The starting design is a nanobody (VHH) directed at an OmpA family protein from Pseudomonadota.

Target sequence: MSSIEAIKSELGATETARGTLVALPGDVLFDFDKADIRPSARPILAKLAQLIESEKPGSISIEGHTDSKGDESYNDRLSLARARAVRDFLKDVHQVPGDTMKATGLGEDRPTAPNANPDGSDDEQGRQQNRRVEIVLGDG

Starting binder: EVQLVESGGGQVETGGSLRLSCQASGSTSSIALMAWFRQRPGKEREFVATIFIGSGLTTYGSSVKGRFTISRDNAKSTVYLQMNSLKPEDTAVYYCYAWQGIRSSWGQGTQVTVSS

Modelled complex:
Amino acid sequence: MSSIEAIKSELGATETARGTLVALPGDVLFDFDKADIRPSARPILAKLAQLIESEKPGSISIEGHTDSKGDESYNDRLSLARARAVRDFLKDVHQVPGDTMKATGLGEDRPTAPNANPDGSDDEQGRQQNRRVEIVLGDG
Amino acid sequence: EVQLVESGGGQVETGGSLRLSCQASGSTSSIALMAWFRQRPGKEREFVATIFIGSGLTTYGSSVKGRFTISRDNAKSTVYLQMNSLKPEDTAVYYCYAWQGIRSSWGQGTQVTVSS
Repeated sequence: MSSIEAIKSELGATETARGTLVALPGDVLFDFDKADIRPSARPILAKLAQLIESEKPGSISIEGHTDSKGDESYNDRLSLARARAVRDFLKDVHQVPGDTMKATGLGEDRPTAPNANPDGSDDEQGRQQNRRVEIVLGDG
Repeated sequence: EVQLVESGGGQVETGGSLRLSCQASGSTSSIALMAWFRQRPGKEREFVATIFIGSGLTTYGSSVKGRFTISRDNAKSTVYLQMNSLKPEDTAVYYCYAWQGIRSSWGQGTQVTVSS
């Protein structure tokens, strides 16, 4: 099956008001505290490139996110570096036009899960969910 | 939501083999990939292996490539990690992970201890 729906299902893509959203887990893409794409993550990004080729979006937003551990300023820089690494990989390896892609680092400011339990103790699973790169395929 | 239960951990000698299982239950039809991570003593949790549920595509961390194999049984919503040629450095708690796009689920972990 080579349909766009199969690719979307495999990537866990969802439709939003901003366009098609793919949220890639940071722990699958990167080693701890690193922004270099793991070689083992390249097939995930190849599938993303196939989706981009099929949808031909007018704009692509690549948004890096961290959990709440560590210095906020550091997390801003790490999230941006991670977003840029995904952008550069798509550009350099899969020939996605660079002028359609915008990389943004959002640090720890946009959690999708709690970083801590209600009693203040660490919520490791929530923090893992927050470590991600979001890719939004828009109309332009 | 998805619940993940790991099993198959234990103690084994260097050079030995062990097979871990992870059974998913709940809303499993939307799982896009499953993976194994591990946390070695005093270290951060690290990636071990991934399998894409639709395509069956697999990927591995560099320290386990060629020694570990991830596989699945979709009829039972079960993912396996076959660990061969085990080394003391593989001693860790192994965690099952499932990704459903905007949601992630973790298992509670199973201990693997590789003795010299």

Numbering is sequential along each chain. All structures and binding effects here are inferred by computation, not observed.

The binder's CDR2 rests against target E10, S40, P43 and I44. In CDR3, W99 lies against target L11, L24 and P25 and hydrogen-bonds to the backbone of target A23. The framework contributes too, with W106 meeting target Q125 and Q128. Each trial alters the binder's best design so far, called the parent.

## Trial 1: CDR2 and CDR3

Q: Binder S55 hydrogen-bonds to target E10, and the I102 backbone to target Q129. With S55→A/I102→T, which way would predicted binding move?

A: Probably nowhere. Both bonds disappear, as does one from binder W106 to target Q128, and T102 only grazes the target. These bonds seem dispensable here.

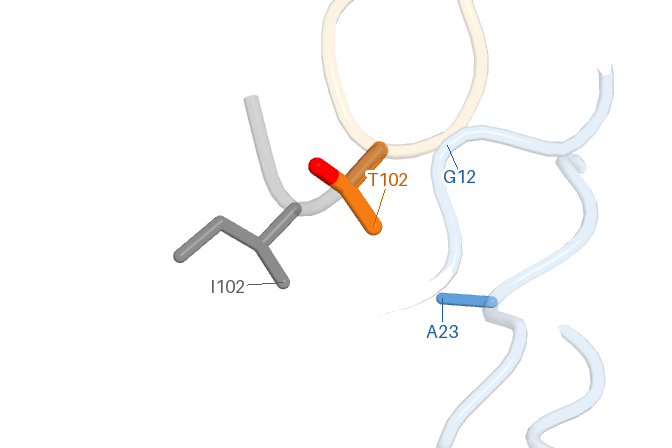
I102→T near target G12 and A23, with the old side chain gray, the new one orange and target residues blue. Each close-up shows one of several predicted models, with close polar atoms joined by dashes; some don't hold up in repeat predictions, and the text doesn't count them.

## Trial 2: CDR3

Q: Binder R103 brushes target Q129. Say we introduce R103→H: gain, loss or no real change?

A: No real change is predicted. Histidine hydrogen-bonds to Q129, perhaps merely replacing bonds to water.

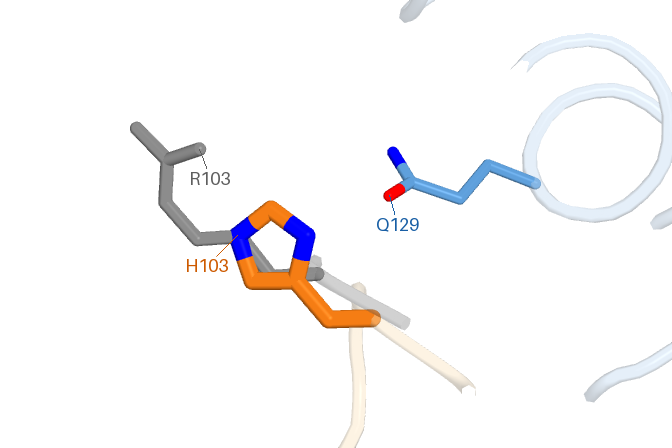
R103→H beside target Q129.

## Trial 3: CDR1 and CDR3

Q: Binder A32 skims target S9 and E10, while W99 contacts target L11 and A23 through P25. Is binding gained or reduced with A32→Q/W99→L?

A: Reduced, in the model, and the binder has no reliable placement. Leucine lacks tryptophan's broad ring and hydrogen-bond donor, a plausible cause, but either substitution could be responsible.

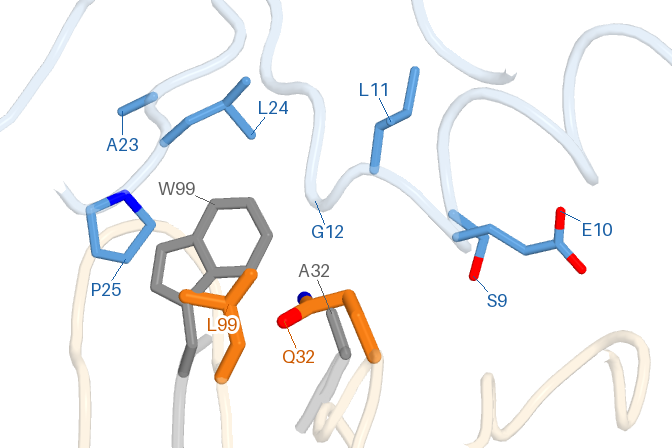
A32→Q/W99→L with target S9 through G12 and A23 through P25.

## Trial 4: CDR2

Q: Binder F52 leans on target E10 and I44. Does F52→I improve predicted affinity?

A: No, it is steady. Isoleucine keeps E10 but loses I44, and the binder's S55 backbone bonds to E10. A smaller hydrophobic group apparently suffices.

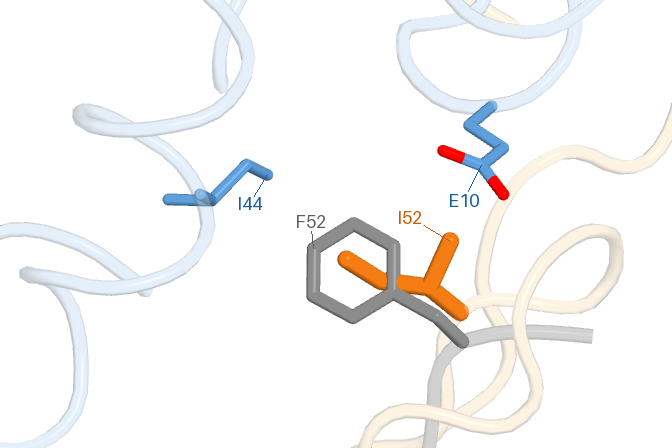
F52→I with target E10 and I44.

## Trial 5: CDR2

Q: The parent still has F52 against target E10 and I44. If we introduce F52→N, does predicted binding go down?

A: Yes, it drops, and the binding position becomes uncertain. A small polar amide probably suits the nonpolar surface around I44 poorly.

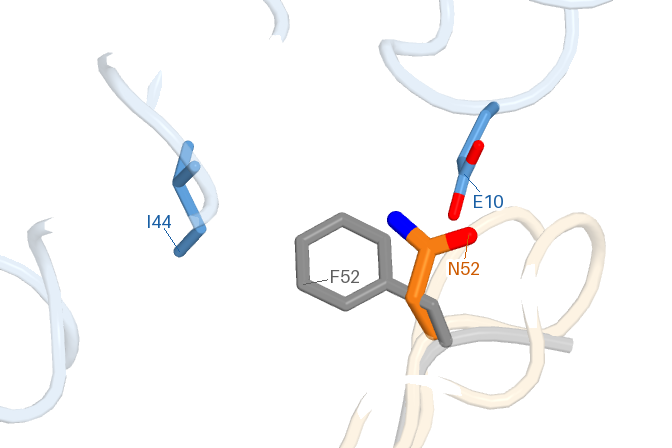
F52→N laid onto the parent's pose, with target E10 and I44.

## Trial 6: CDR1

Q: Binder A32 hardly reaches target S9 and E10. Good or bad for binding: A32→V?

A: Good, by prediction, and this becomes the parent. Valine settles against E10, its extra methyl groups probably filling space that alanine leaves empty.

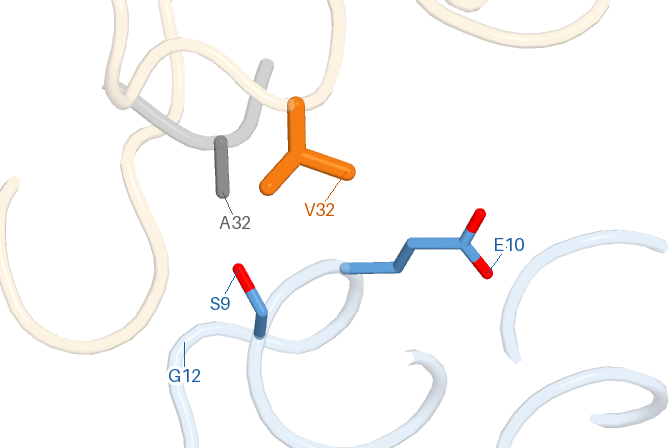
A32→V near target S9, E10 and G12.

## Trial 7: CDR3

Q: In this parent, binder Y97 touches target V28. Where would Y97→W take predicted binding?

A: Upward, most likely, so it is carried forward. Tryptophan contacts target P25 and Q128 and hydrogen-bonds to the latter. The binder also shifts: L33 reaches target P25, T50 meets target V28, and E44 trades target F32 for a salt bridge with target K69, while W99 loses target L24. The new bond or the repositioning could explain the gain.

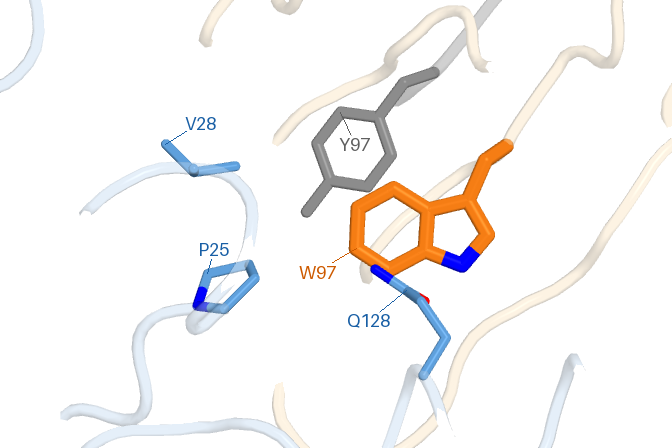
Y97→W with target P25, V28 and Q128.

## Trial 8: CDR2

Q: Binder L57 rests on target P43. Does L57→M bring a gain, a loss or no real change?

A: A predicted loss. Methionine still touches P43, and binder S55 gains a hydrogen bond to target E10, so the contacts do not explain it. Leucine's branched, less flexible shape may fit better.

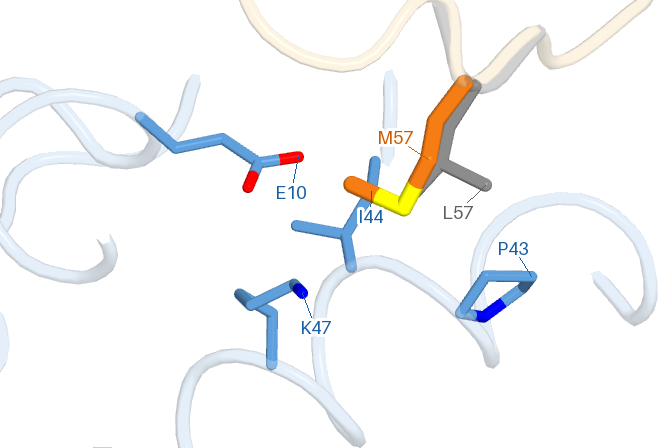
L57→M with target E10, P43, I44 and K47.

## Trial 9: CDR2 and CDR3

Q: Binder G54 grazes target E10, and the I102 backbone bonds to target Q129. Is binding gained or reduced with G54→K/I102→M?

A: Gained, by prediction, and both enter the parent. Lysine lies along target S9 and E10, hydrogen-bonding to S9. Methionine keeps the backbone bond and reaches target T112, while the binder's G101 backbone also bonds to Q129. Longer reach may help, but neither substitution can be credited alone.

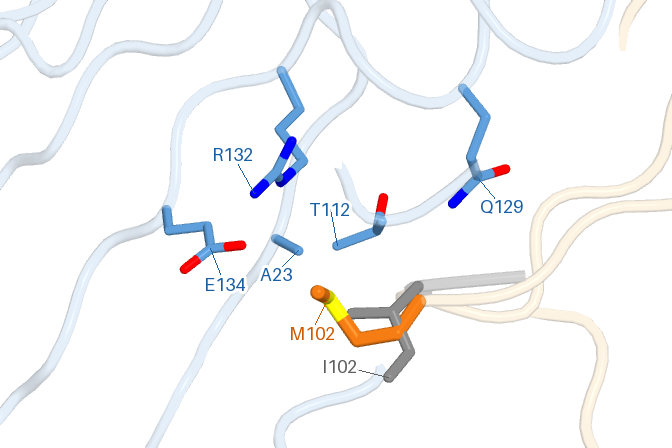
I102→M with target A23, T112, Q129, R132 and E134.

## Trial 10: CDR3

Q: Binder W97 contacts target P25 and hydrogen-bonds to target Q128. Does W97→Q improve affinity?

A: Yes, predicted affinity improves, making this the parent. Glutamine gives up the ring contacts but keeps the bond, and binder L57 gains contact with target I44. Bonding to Q128, which Y97 did not do, seems to matter more than bulk.

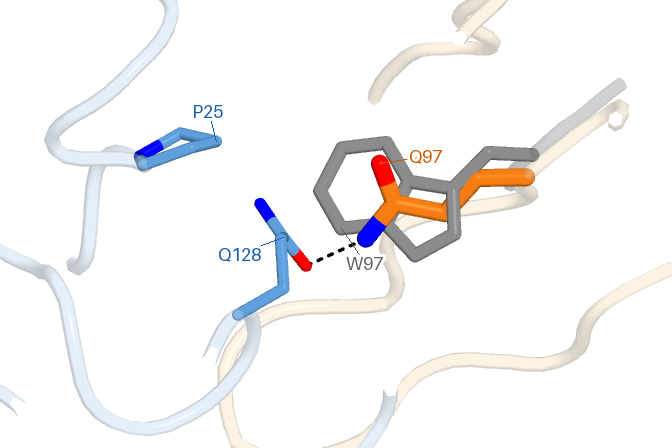
W97→Q with target P25 and Q128.

## Trial 11: CDR2

Q: Binder F52 now sits against target L24 and I44. If we introduce F52→W, does predicted binding fall?

A: No, it holds steady. Tryptophan adds target L11 and V28, and binder T59 touches target R38 and bonds to target S40. Hydrophobic character appears more important than size at position 52.

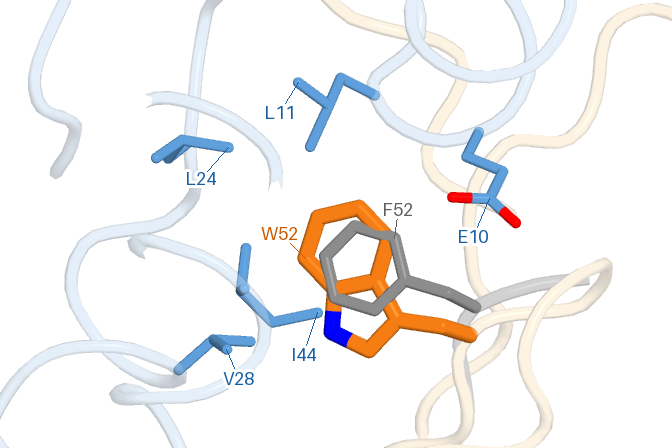
F52→W with target L11, L24, V28 and I44.

## Trial 12: CDR2

Q: Binder L57 now nestles against target P43, I44 and K47. Good or bad for binding: L57→E?

A: Very bad, in the prediction, with no dependable binding position. Despite the nearby lysine, burying a carboxylate against proline and isoleucine is probably costly.

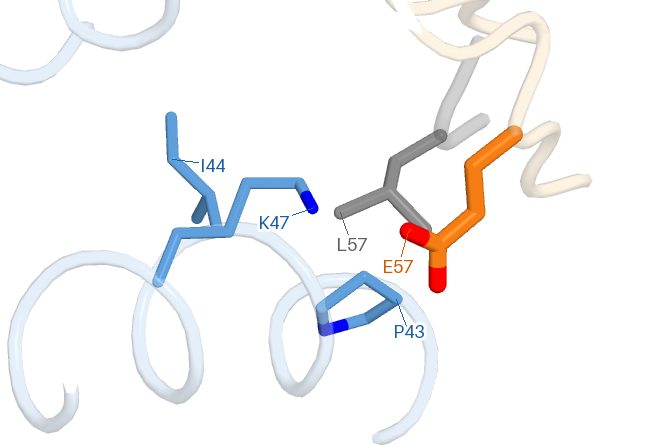
L57→E with target P43, I44 and K47.

## Trial 13: CDR2

Q: Binder K54 runs along target S9 and E10, bonding to S9. Which way would K54→L move predicted binding?

A: It probably stays flat. Leucine touches both without the bond, and binder T59 gains contacts with target R38 and S40. Lysine's charge seems unnecessary.

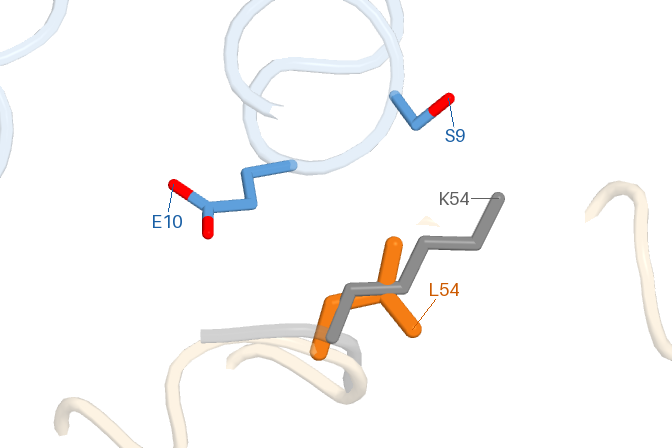
K54→L with target S9 and E10.

## Trial 14: CDR3

Q: Binder M102 touches target T112. Say we make M102→D: gain, loss or no real change?

A: No real change is expected. Aspartate only skims target Q129. Binder R45 gains a salt bridge with target E124, while W99 loses contact with target L24. The T112 contact appears optional.

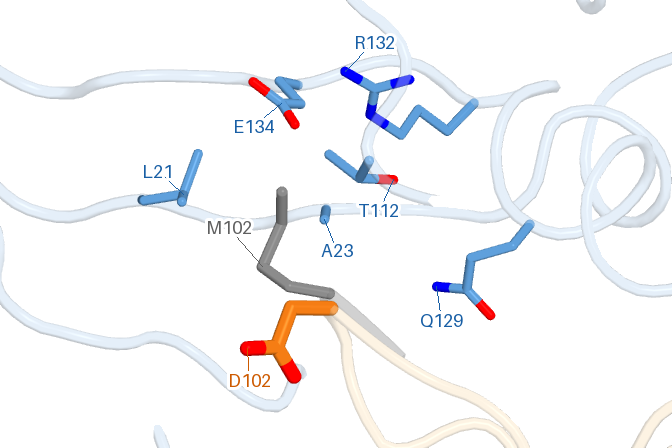
M102→D near target T112, Q129, R132 and E134.

## Trial 15: CDR3

Q: Binder R103 lightly touches target Q129. Is binding gained or reduced with R103→Q?

A: Neither; the prediction is essentially unchanged. Glutamine makes equally little contact, suggesting a peripheral position, as histidine's result also does.

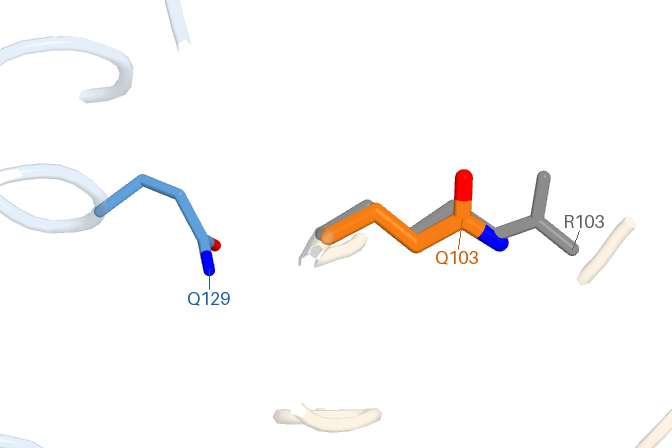
R103→Q beside target Q129.

## What the predictions favor

The best design comes from trial 10 and carries A32→V/G54→K/Y97→Q/I102→M. It is predicted to bind far better than the start, with a confidently modelled interface.

Final binder: EVQLVESGGGQVETGGSLRLSCQASGSTSSIVLMAWFRQRPGKEREFVATIFIKSGLTTYGSSVKGRFTISRDNAKSTVYLQMNSLKPEDTAVYYCQAWQGMRSSWGQGTQVTVSS

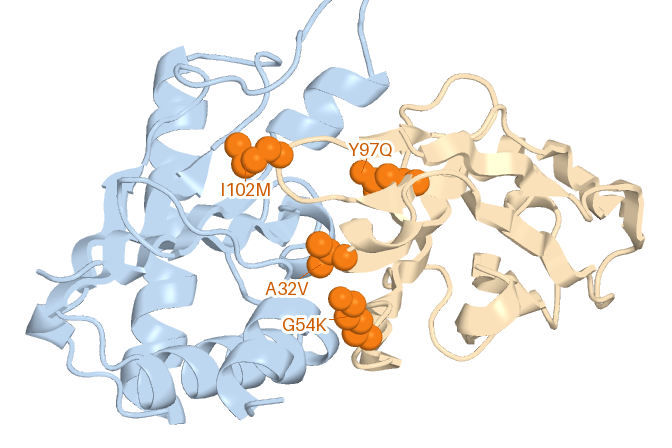
The whole final complex, with the target pale blue, the binder pale orange and side chains that differ from the start as orange spheres.

The predictions favor nonpolar side chains on the target's hydrophobic patches: binder L57 against target P43 and I44, a sizeable hydrophobic residue at binder 52 by target L24 and I44, and a compact valine at binder 32, which ends up beside target L11 and G12. Binder W99, over target A23 through P25, looks worth keeping, though it is never changed alone.

Around target Q128 and Q129, they favor hydrogen bonding, through glutamine at binder 97 and the CDR3 backbone. Binder positions 54, 102 and 103 tolerate varied side chains, although the K54/M102 pair outperforms the original one. The substitutions to avoid are asparagine at 52, the A32→Q/W99→L pair, methionine at 57 and, above all, glutamate at 57.